Target, the KTSC domain-containing protein from Rubritalea profundi: MLSMVNGTPNKMKPLKILLTLLTLLALTSCSKPAKDLSSYESARAWISSEYTAEVMEPSSRDIHRVEYYPGSPRQWLIVYFNSNKSKGYLYQKFPSSLWADWKAADSKGKWYKLNLKGNRTYFFTPE
Starting nanobody, numbered sequentially from its first residue: EVQLVESGGGLVQPGGSLRLSCAASGGDSEDYERGWFRQAPGKEREFVAAIIDLSRTTAYADSVKGRFTISADNSKNTAYLQMNSLKPEDTAVYYCAKFEGNSVADWGQGTLVTVSS

Structure prediction before any mutation:
Amino acid sequence: MLSMVNGTPNKMKPLKILLTLLTLLALTSCSKPAKDLSSYESARAWISSEYTAEVMEPSSRDIHRVEYYPGSPRQWLIVYFNSNKSKGYLYQKFPSSLWADWKAADSKGKWYKLNLKGNRTYFFTPE
Amino acid sequence: EVQLVESGGGLVQPGGSLRLSCAASGGDSEDYERGWFRQAPGKEREFVAAIIDLSRTTAYADSVKGRFTISADNSKNTAYLQMNSLKPEDTAVYYCAKFEGNSVADWGQGTLVTVSS
């Protein structure tokens, strides 16, 4: 921006500060993941940035955390296991009725094994 | 890395039959799970059937159970989908898929199946 050498109060100072703030806001917005459904990692990043999860953190030997995105276009669900809490398993087309059933189940791990594990109906289909 | 090529699609009357083929080439694995998805106009891809070649374990979507049969011929590295008692709602582009974990790793180009009188 313009030099302070001119010595006059620069009325553009507030505008320059505003433009700088808008630029910082734009840079912050540009750090947001782009929509990319070609892989789990890119999809997870975008889904978690765009939609709000309903979260279940059960007392379970196997299941660490489940994030369900009922307001999302594909009703995405991400399962995290105690064996590796940093790796999620992305499912899609997960009905809200099954979510309710899972939350009500006595054993979240047993429910997963019987209803979702290996169930290709809900497998992620990368684009 | 794996190339999947579908064939056998076409136009058929309701109640008719078609057999789809999915030939695989490339890739390093001798034992992998293959299957079929389908996509009707304006709808998302949906699972149809899967088979694990060595164990011959199969799975089907509820909407096709009893009508569709998946099989494999490992000597030809080819999976087949026999589709019987076809209905108009079976109209879709059928995609061969190779699974990896809980996701699809590779897709074929698709073959169109139209069921119409």
């Amino acid at each position: 921006m313009l030099s302070m050498v001119n010595g006059t109060p620069n009325k553009m100072k507030p505008l320059k500060i505003l433009l700088t703030l808008l630029t910082l806001l734009a840079l912050t917005s540009c750090s947001k993941p782009a929509k990319d459904l070609s892989s789990y990692e890119s999809a997870r990043a975008w889904i978690s940035s765009e939609y709000t999860a309903e979260v279940m953190e059960p007392s379970s030997r196997d299941i660490h955390r489940v994030e369900y995105y009922p307001g999302s276009p594909r009703q995405w669900l991400i399962v995290y296991f105690n064996s590796n809490k940093s790796k999620g398993y992305l499912y899609q087309k997960f009905p809200s009725s099954l979510w309710a059933d899972w939350k009500a189940a006595d054993s979240k791990g047993k429910w997963y094994k019987l209803n979702l594990k290996g169930n290709r109906t809900y497998f992620f289909t990368p684009e | 890395e794996v190339q999947l090529v579908e064939s056998g699609g076409g136009l058929v009357q309701p109640g008719g039959s078609l057999r789809l083929s999915c030939a695989a080439s490339g890739g390093d694995s001798e034992d992998y799970e293959r299957g079929w998805f389908r996509q009707a106009p304006g709808k998302e891809r949906e699972f149809v059937a899967a088979i694990i070649d060595l164990s011959r374990t199969t799975a089907y979507a509820d909407s096709v159970k009893g009508r569709f049969t998946i099989s494999a011929d490992n000597s030809k590295n080819t999976a087949y989908l026999q589709m019987n008692s076809l209905k108009p709602e079976d109209t879709a582009v059928y995609y061969c898929a190779k699974f990896e974990g809980n996701s699809v790793a590779d897709w074929g180009q698709g073959t169109l199946v139209t069921v119409s009188s």
Every structure and every verdict on binding here is computed by prediction; nothing has been measured.

Problem: The first parent is the starting nanobody. A mutant carries three neighbouring changes in CDR3: N102M, S103G and V104G. Does it score above or below the parent?

Solution: It scores far below, and the parent stays. In the parent, the N102 side chain hydrogen-bonds to the backbone of target L90 and rests against target Y89, Y91 and F123, while the S103 side chain bonds to the backbone of target F124. N102 and V104 also pair with F124 backbone to backbone. The mutant has no reliable predicted placement. Probably M and G cannot replace the polar side-chain bonds, though the three changes cannot be separated.

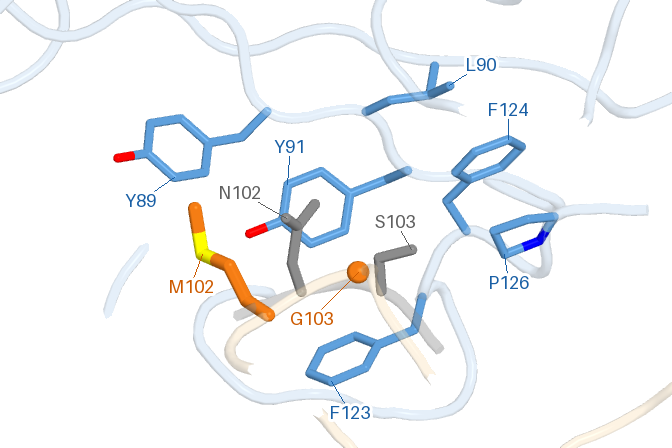
N102M and S103G, with the mutant laid onto the parent's pose: old side chains gray, new ones orange, target residues including Y89, L90 and F124 blue. These views use one predicted model apiece and draw its polar contacts as dashes; the text follows the consensus of the predictions, so the two can differ.

Problem: Four changes rewrite the CDR3 tip: E100N, G101D, N102Y and S103Y. Where does this mutant land against the same parent?

Solution: It scores above, and becomes the new parent. The binder shifts on the target. D101 now lies against target K117 and G118 and pairs with G118 backbone to backbone; Y102 covers target Y89 and K117, and Y103 also covers Y89. N100 only grazes target F123. The old bonds to L90 and F124 disappear, but binder E44 gains a salt bridge with target R74. A plausible reason is that two aromatic rings suit the tyrosine surface better than the small polar pair did.

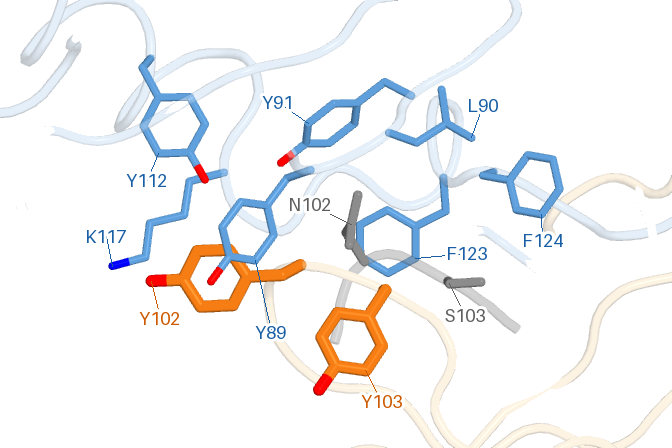
N102Y and S103Y, drawn with target residues including Y89, K117 and F123.

Problem: The next mutant makes three changes in that loop: D101I, Y102K and Y103H. Above or below the parent?

Solution: Far below; the parent is kept. The parent has acidic D101 beside target K117 and two tyrosines against target Y89. With the changes, the model finds no dependable position for the loop. One likely factor is charge: an acid is lost and a lysine added close to a target lysine.

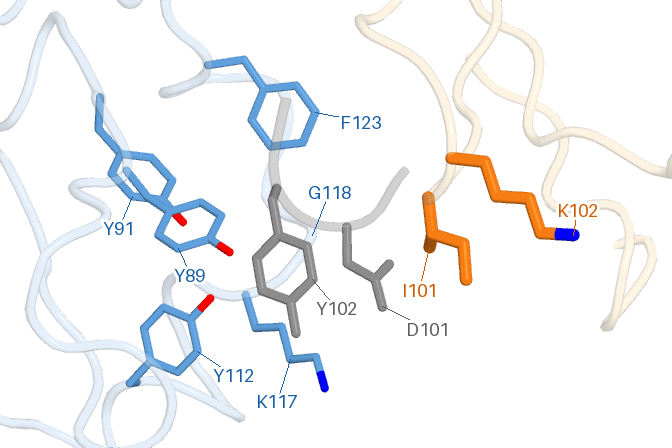
D101I and Y102K, with the mutant laid onto the parent's pose, near target Y89, K117 and G118.

Problem: CDR3 takes F99I, D101Q and V104F together. How does this mutant score?

Solution: The score falls far below the parent's, so nothing is carried forward. F99 had been leaning on target R120 and F123, D101 on K117 and G118, and V104 only lightly on F123. No trustworthy pose replaces these contacts. Q is close to D in size but neutral, so the missing negative charge near K117 may contribute.

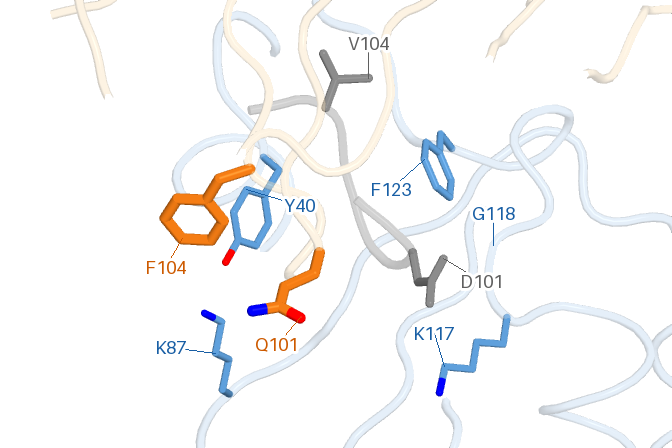
V104F and D101Q, with the mutant laid onto the parent's pose, near target Y40, K117 and F123.

Problem: Two adjacent CDR3 residues change, F99G and N100D. What happens to the score?

Solution: This mutant too is far below, and the parent remains. F99 contacts target R120 and F123; N100 makes only slight contact with F123. The modelled complex is no longer settled. Glycine removes a large side chain and frees the backbone, which may loosen the loop, but N100D could also share the blame.

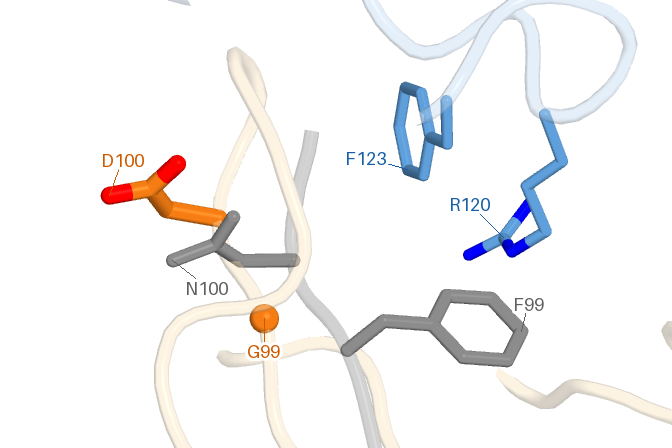
F99G and N100D beside target R120 and F123.

Problem: The changes are D101Y, Y102I and V104P, all in CDR3. Does adding a tyrosine at 101 while removing the one at 102 score above the parent?

Solution: No, it scores far below, and the parent holds. Y102 lies against target Y89 and K117, and D101 serves K117 and G118. The mutant's predicted position is too uncertain to show what the new residues touch. Isoleucine is greasy but has no aromatic ring to offer Y89, a possible reason among three simultaneous changes.

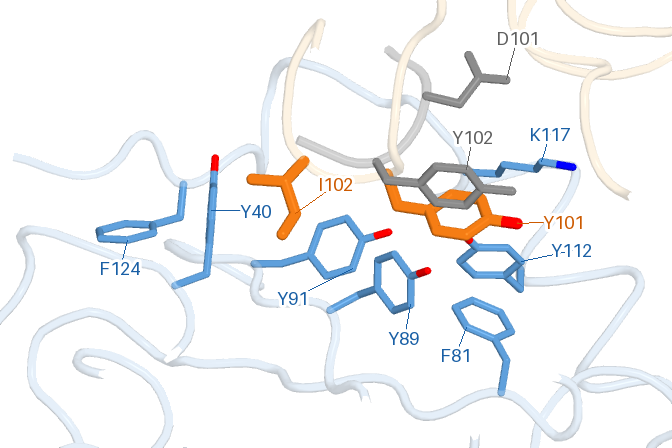
Y102I and D101Y, with target residues including Y89, Y112 and K117.

Problem: This mutant keeps closer to the original shapes at two CDR3 positions, with D101N and Y102F, and adds Y103R. Above or below?

Solution: Far below, leaving the parent in place. N resembles D without its charge, and F resembles Y without its hydroxyl, yet no firm pose emerges. In the parent, D101 meets target K117 and G118, while Y102 and Y103 share target Y89. Losing an acid and gaining an arginine makes the loop more positive, which probably suits the K117 region poorly.

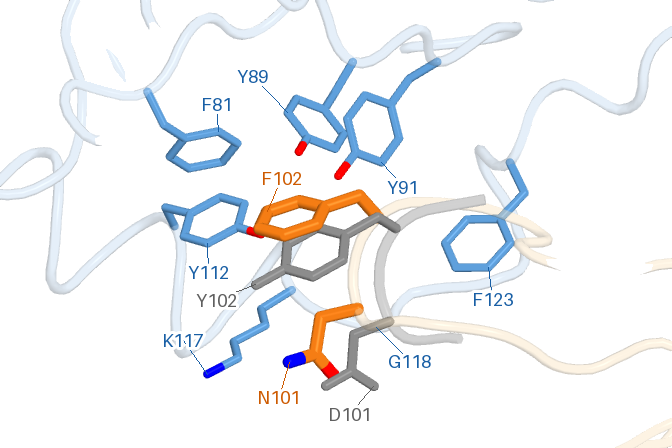
Y102F and D101N, near target Y89, K117 and G118.

Problem: Three CDR3 positions become hydrophobic: D101F, Y102V and V104I. How does the mutant compare?

Solution: It scores far below, and the parent carries on. The contacts at stake are D101 with target K117 and G118, Y102 with target Y89 and K117, and V104's faint touch on target F123. None can be traced confidently in the mutant. Valine is smaller than tyrosine and lacks its ring, so it may cover Y89 less well.

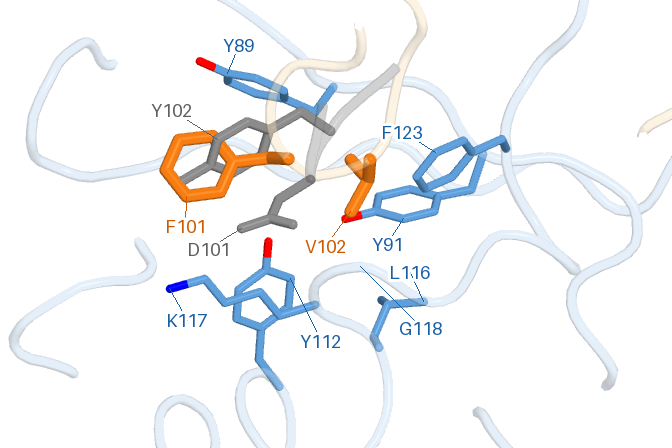
Y102V and D101F, with target residues including Y89, K117 and G118.

Problem: One change falls in CDR2, A50W, and one in CDR3, V104F. What does the extra bulk do?

Solution: The mutant drops far below the parent, which stays. A50 is a small residue sitting against target R120, and V104 just reaches target F123. With both enlarged, the prediction offers no secure docking. Crowding is a fair inference, but which of the two changes causes it is unknown.

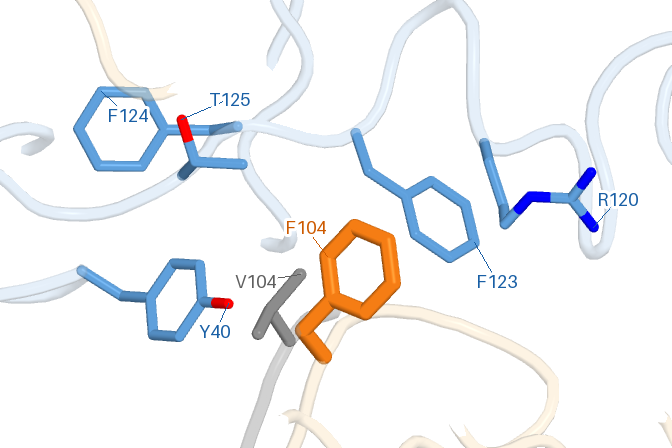
V104F, near target R120, F123 and T125.

Problem: The changes are R56G in CDR2 and A105T at the end of CDR3. Does this mutant score above or below?

Solution: Above, so it becomes the new parent. Neither position has a steady target contact before or after. Nearby, binder I52 now rests on target R120 while A50 retreats to a light touch, and D101 keeps K117 and its backbone bond to G118 but packs less on G118. These small shifts do not clearly explain the gain.

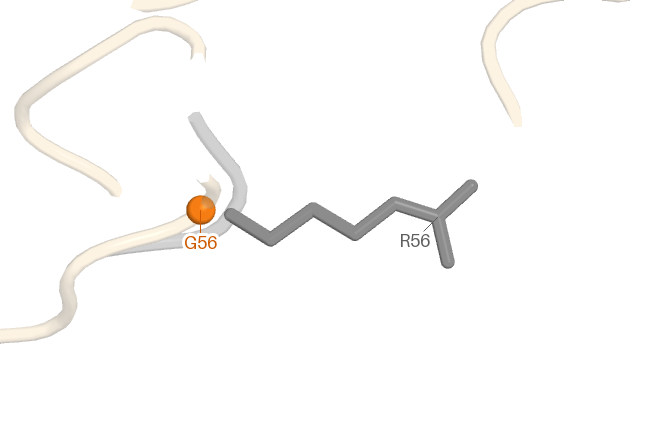
R56G, with no target residue close enough to be drawn.

Problem: Two CDR2 changes, A50E and I52H, join two in CDR3, F99A and N100P. What is the result?

Solution: Far below; the parent is unchanged. I52 and F99 both lie against target R120, F99 also meets target F123, and A50 and N100 contribute only light touches. The mutant has no well-defined placement. An acid at 50 might be expected to attract R120, so charge does not explain the loss; the rigid proline in the loop may.

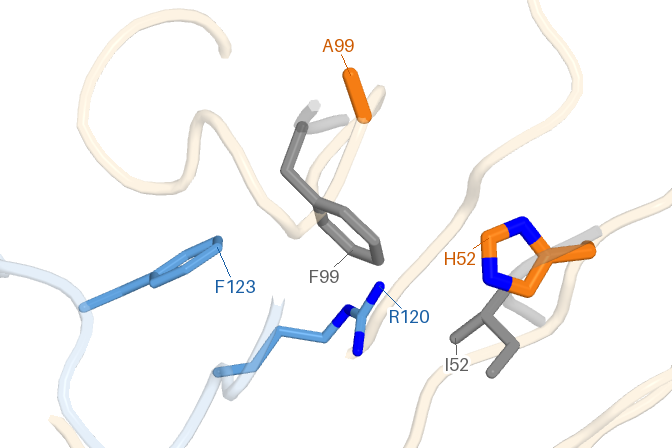
I52H and F99A, with the mutant laid onto the parent's pose, beside target R120 and F123.

Problem: Here Y32E in CDR1, I52K in CDR2 and F99A in CDR3 are combined. Above or below the parent?

Solution: It scores above and becomes the new parent, although the contacts look poorer. K52 puts a positive charge close to target R120, A99 keeps only a faint touch on target F123, and E32 reaches nothing steadily. Y102 does gain contact with target K117. The contacts do not account for the gain, but they show that F99 can be replaced in this combination.

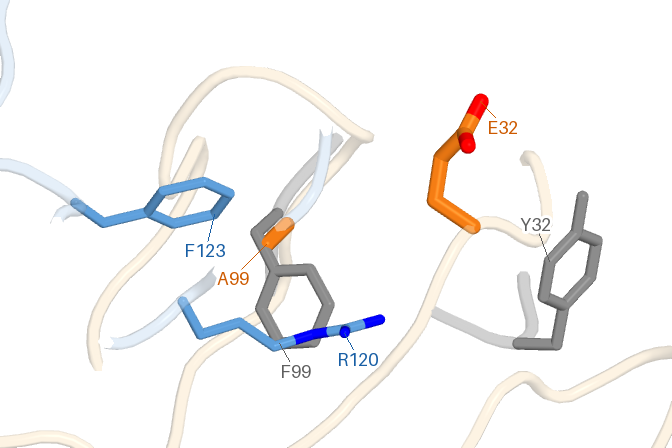
F99A and Y32E, near target R120 and F123.

Problem: The mutant has A50V in CDR2 and D101K, Y102T and Y103N in CDR3. How does it fare?

Solution: Far below, so the parent survives. Before the changes, D101 sits against target K117, Y102 bridges target Y89 and K117, and Y103 covers Y89. Afterwards no pose can be relied on. Lysine at 101 would face a target lysine, so repulsion is a likely contributor, alongside the loss of both rings.

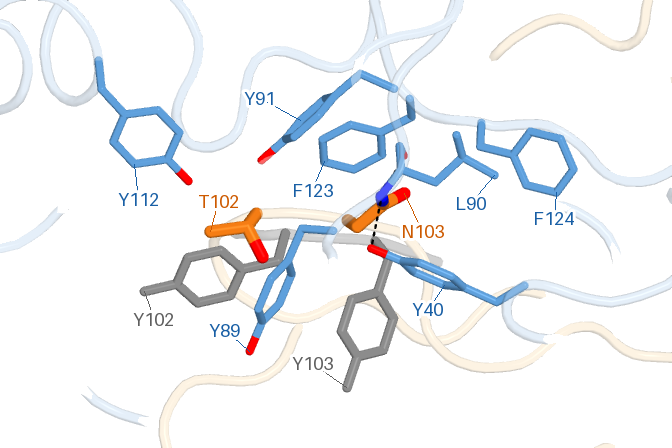
Y102T and Y103N, with target residues including Y40, Y89 and Y112.

Problem: Three mild-looking changes come together: A50G in CDR2, Y102F and V104I in CDR3. Does the score hold?

Solution: No, it lands far below, and the parent is retained. This time the contacts can be read. F102 still covers target Y89 and adds F81, but loses K117. I104 gains packing on target F123 and a backbone hydrogen bond to target Y40, while G50 loses A50's slight touch on R120. F lacks tyrosine's hydroxyl, which may matter near K117, but the contacts do not explain so large a drop.

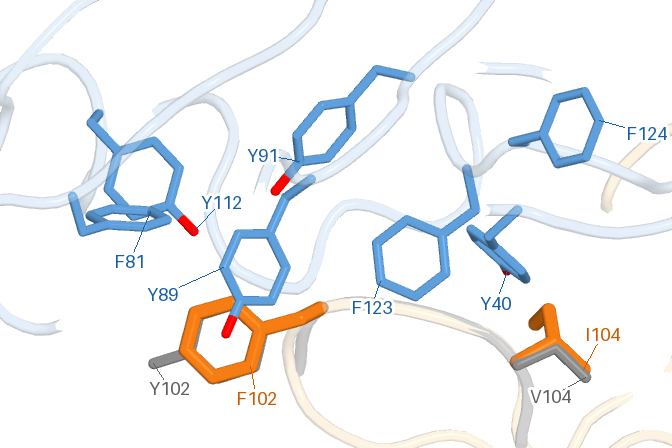
Y102F and V104I, with target residues including F81, Y89 and F123.

Problem: E33Q in CDR1 is joined by D101H, Y102W and Y103D in CDR3. Where does this mutant score?

Solution: Far below the parent, which stays. E33 forms a salt bridge with target R120, D101 lies on target K117, and the tyrosines cover target Y89. The new arrangement cannot be placed with confidence. Q is neutral and cannot form that salt bridge, a plausible part of the loss, though the other three changes may matter as much.

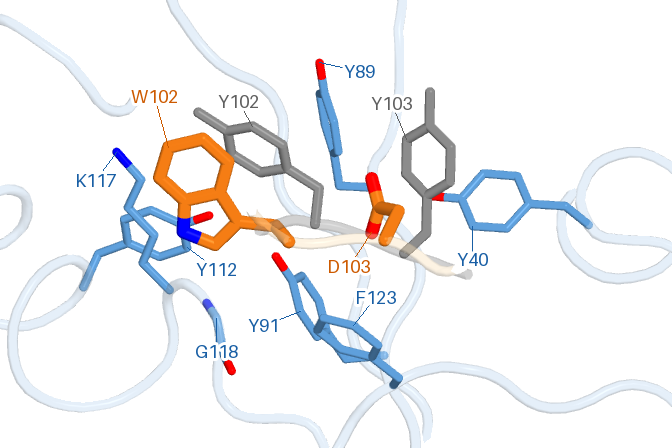
Y102W and Y103D, with the mutant laid onto the parent's pose, near target Y40, Y89 and K117.

Problem: Four CDR3 changes arrive at once: D101W, Y102K, Y103M and V104Y. Above or below?

Solution: Below, though not drastically, and the parent remains. W101 keeps target K117 and the backbone bond to G118. K102 reaches target F81 and Y89 and gains a backbone bond to Y91; M103 meets Y40 and Y89; Y104 meets F123 and T125. Away from the loop, however, binder E44 loses its salt bridge with target R74 and its packing on R74 and K93. Giving up an acid among basic residues probably outweighs the new contacts.

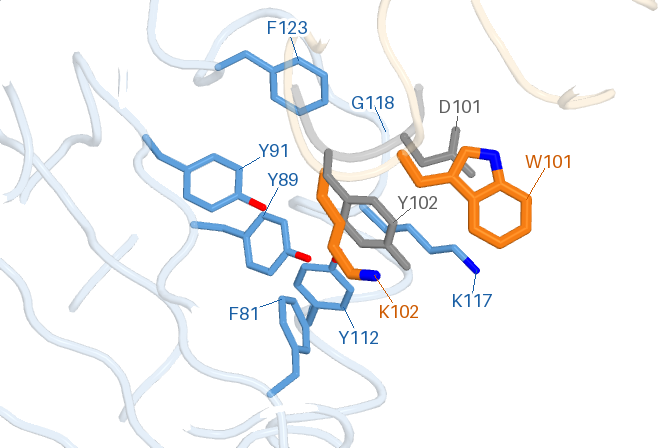
Y102K and D101W, with target residues including Y89, Y91 and K117.

Problem: The changes are D28I and R34L in CDR1 and D53W in CDR2. What does this mutant score?

Solution: Above the parent, so all three are carried forward. None of these positions touches the target steadily before or after, and no contact change explains the gain. An effect within the nanobody itself is possible, but the contacts cannot show it.

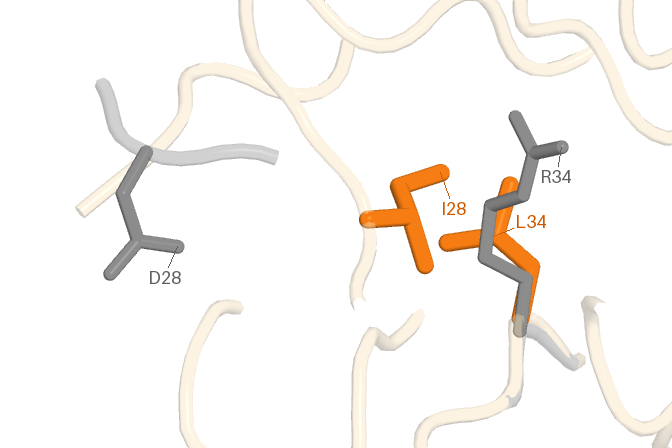
D28I and R34L, with the old binder laid onto the new pose and no target residue close enough to be drawn.

This last mutant is the best design overall, predicted to score far above the start: EVQLVESGGGLVQPGGSLRLSCAASGGISEDEELGWFRQAPGKEREFVAAIKWLSGTTAYADSVKGRFTISADNSKNTAYLQMNSLKPEDTAVYYCAKANDYYVTDWGQGTLVTVSS

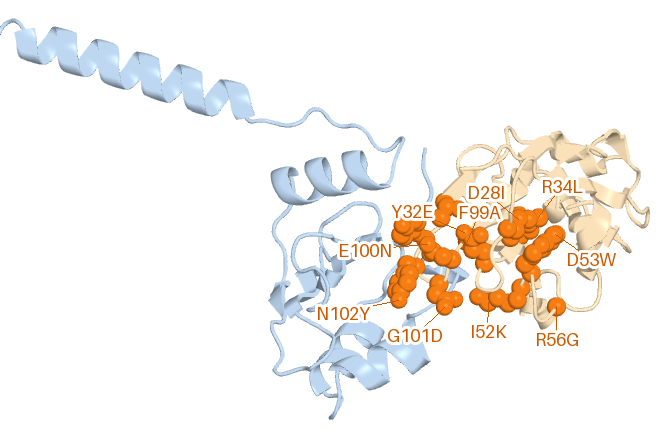
The whole final complex, target pale blue and binder pale orange, with side chains that differ from the start as orange spheres.

The predictions favor a binder that brings acids to this target's basic residues and aromatic rings to its tyrosines. E33 pairs with target R120, E44 with R74, and D101 sits by K117. Y102 and Y103 cover Y89, with Y40, F81 and Y112 nearby. Framework F37, R45 and W107 rest on T125, and F47 on R120.

At 101, every replacement for D scores below its parent; at 102, so does every replacement for Y, even F and W. Small A50 and modest V104 also look best left alone. Yet these changes always came in groups, so no single one is proven harmful. Position 99 is less strict: A fits one better-scoring combination. K52 is tolerated near R120, which is no reason to seek like charges. Finally, changes that never touch the target can accompany gains, so contacts alone are an incomplete guide.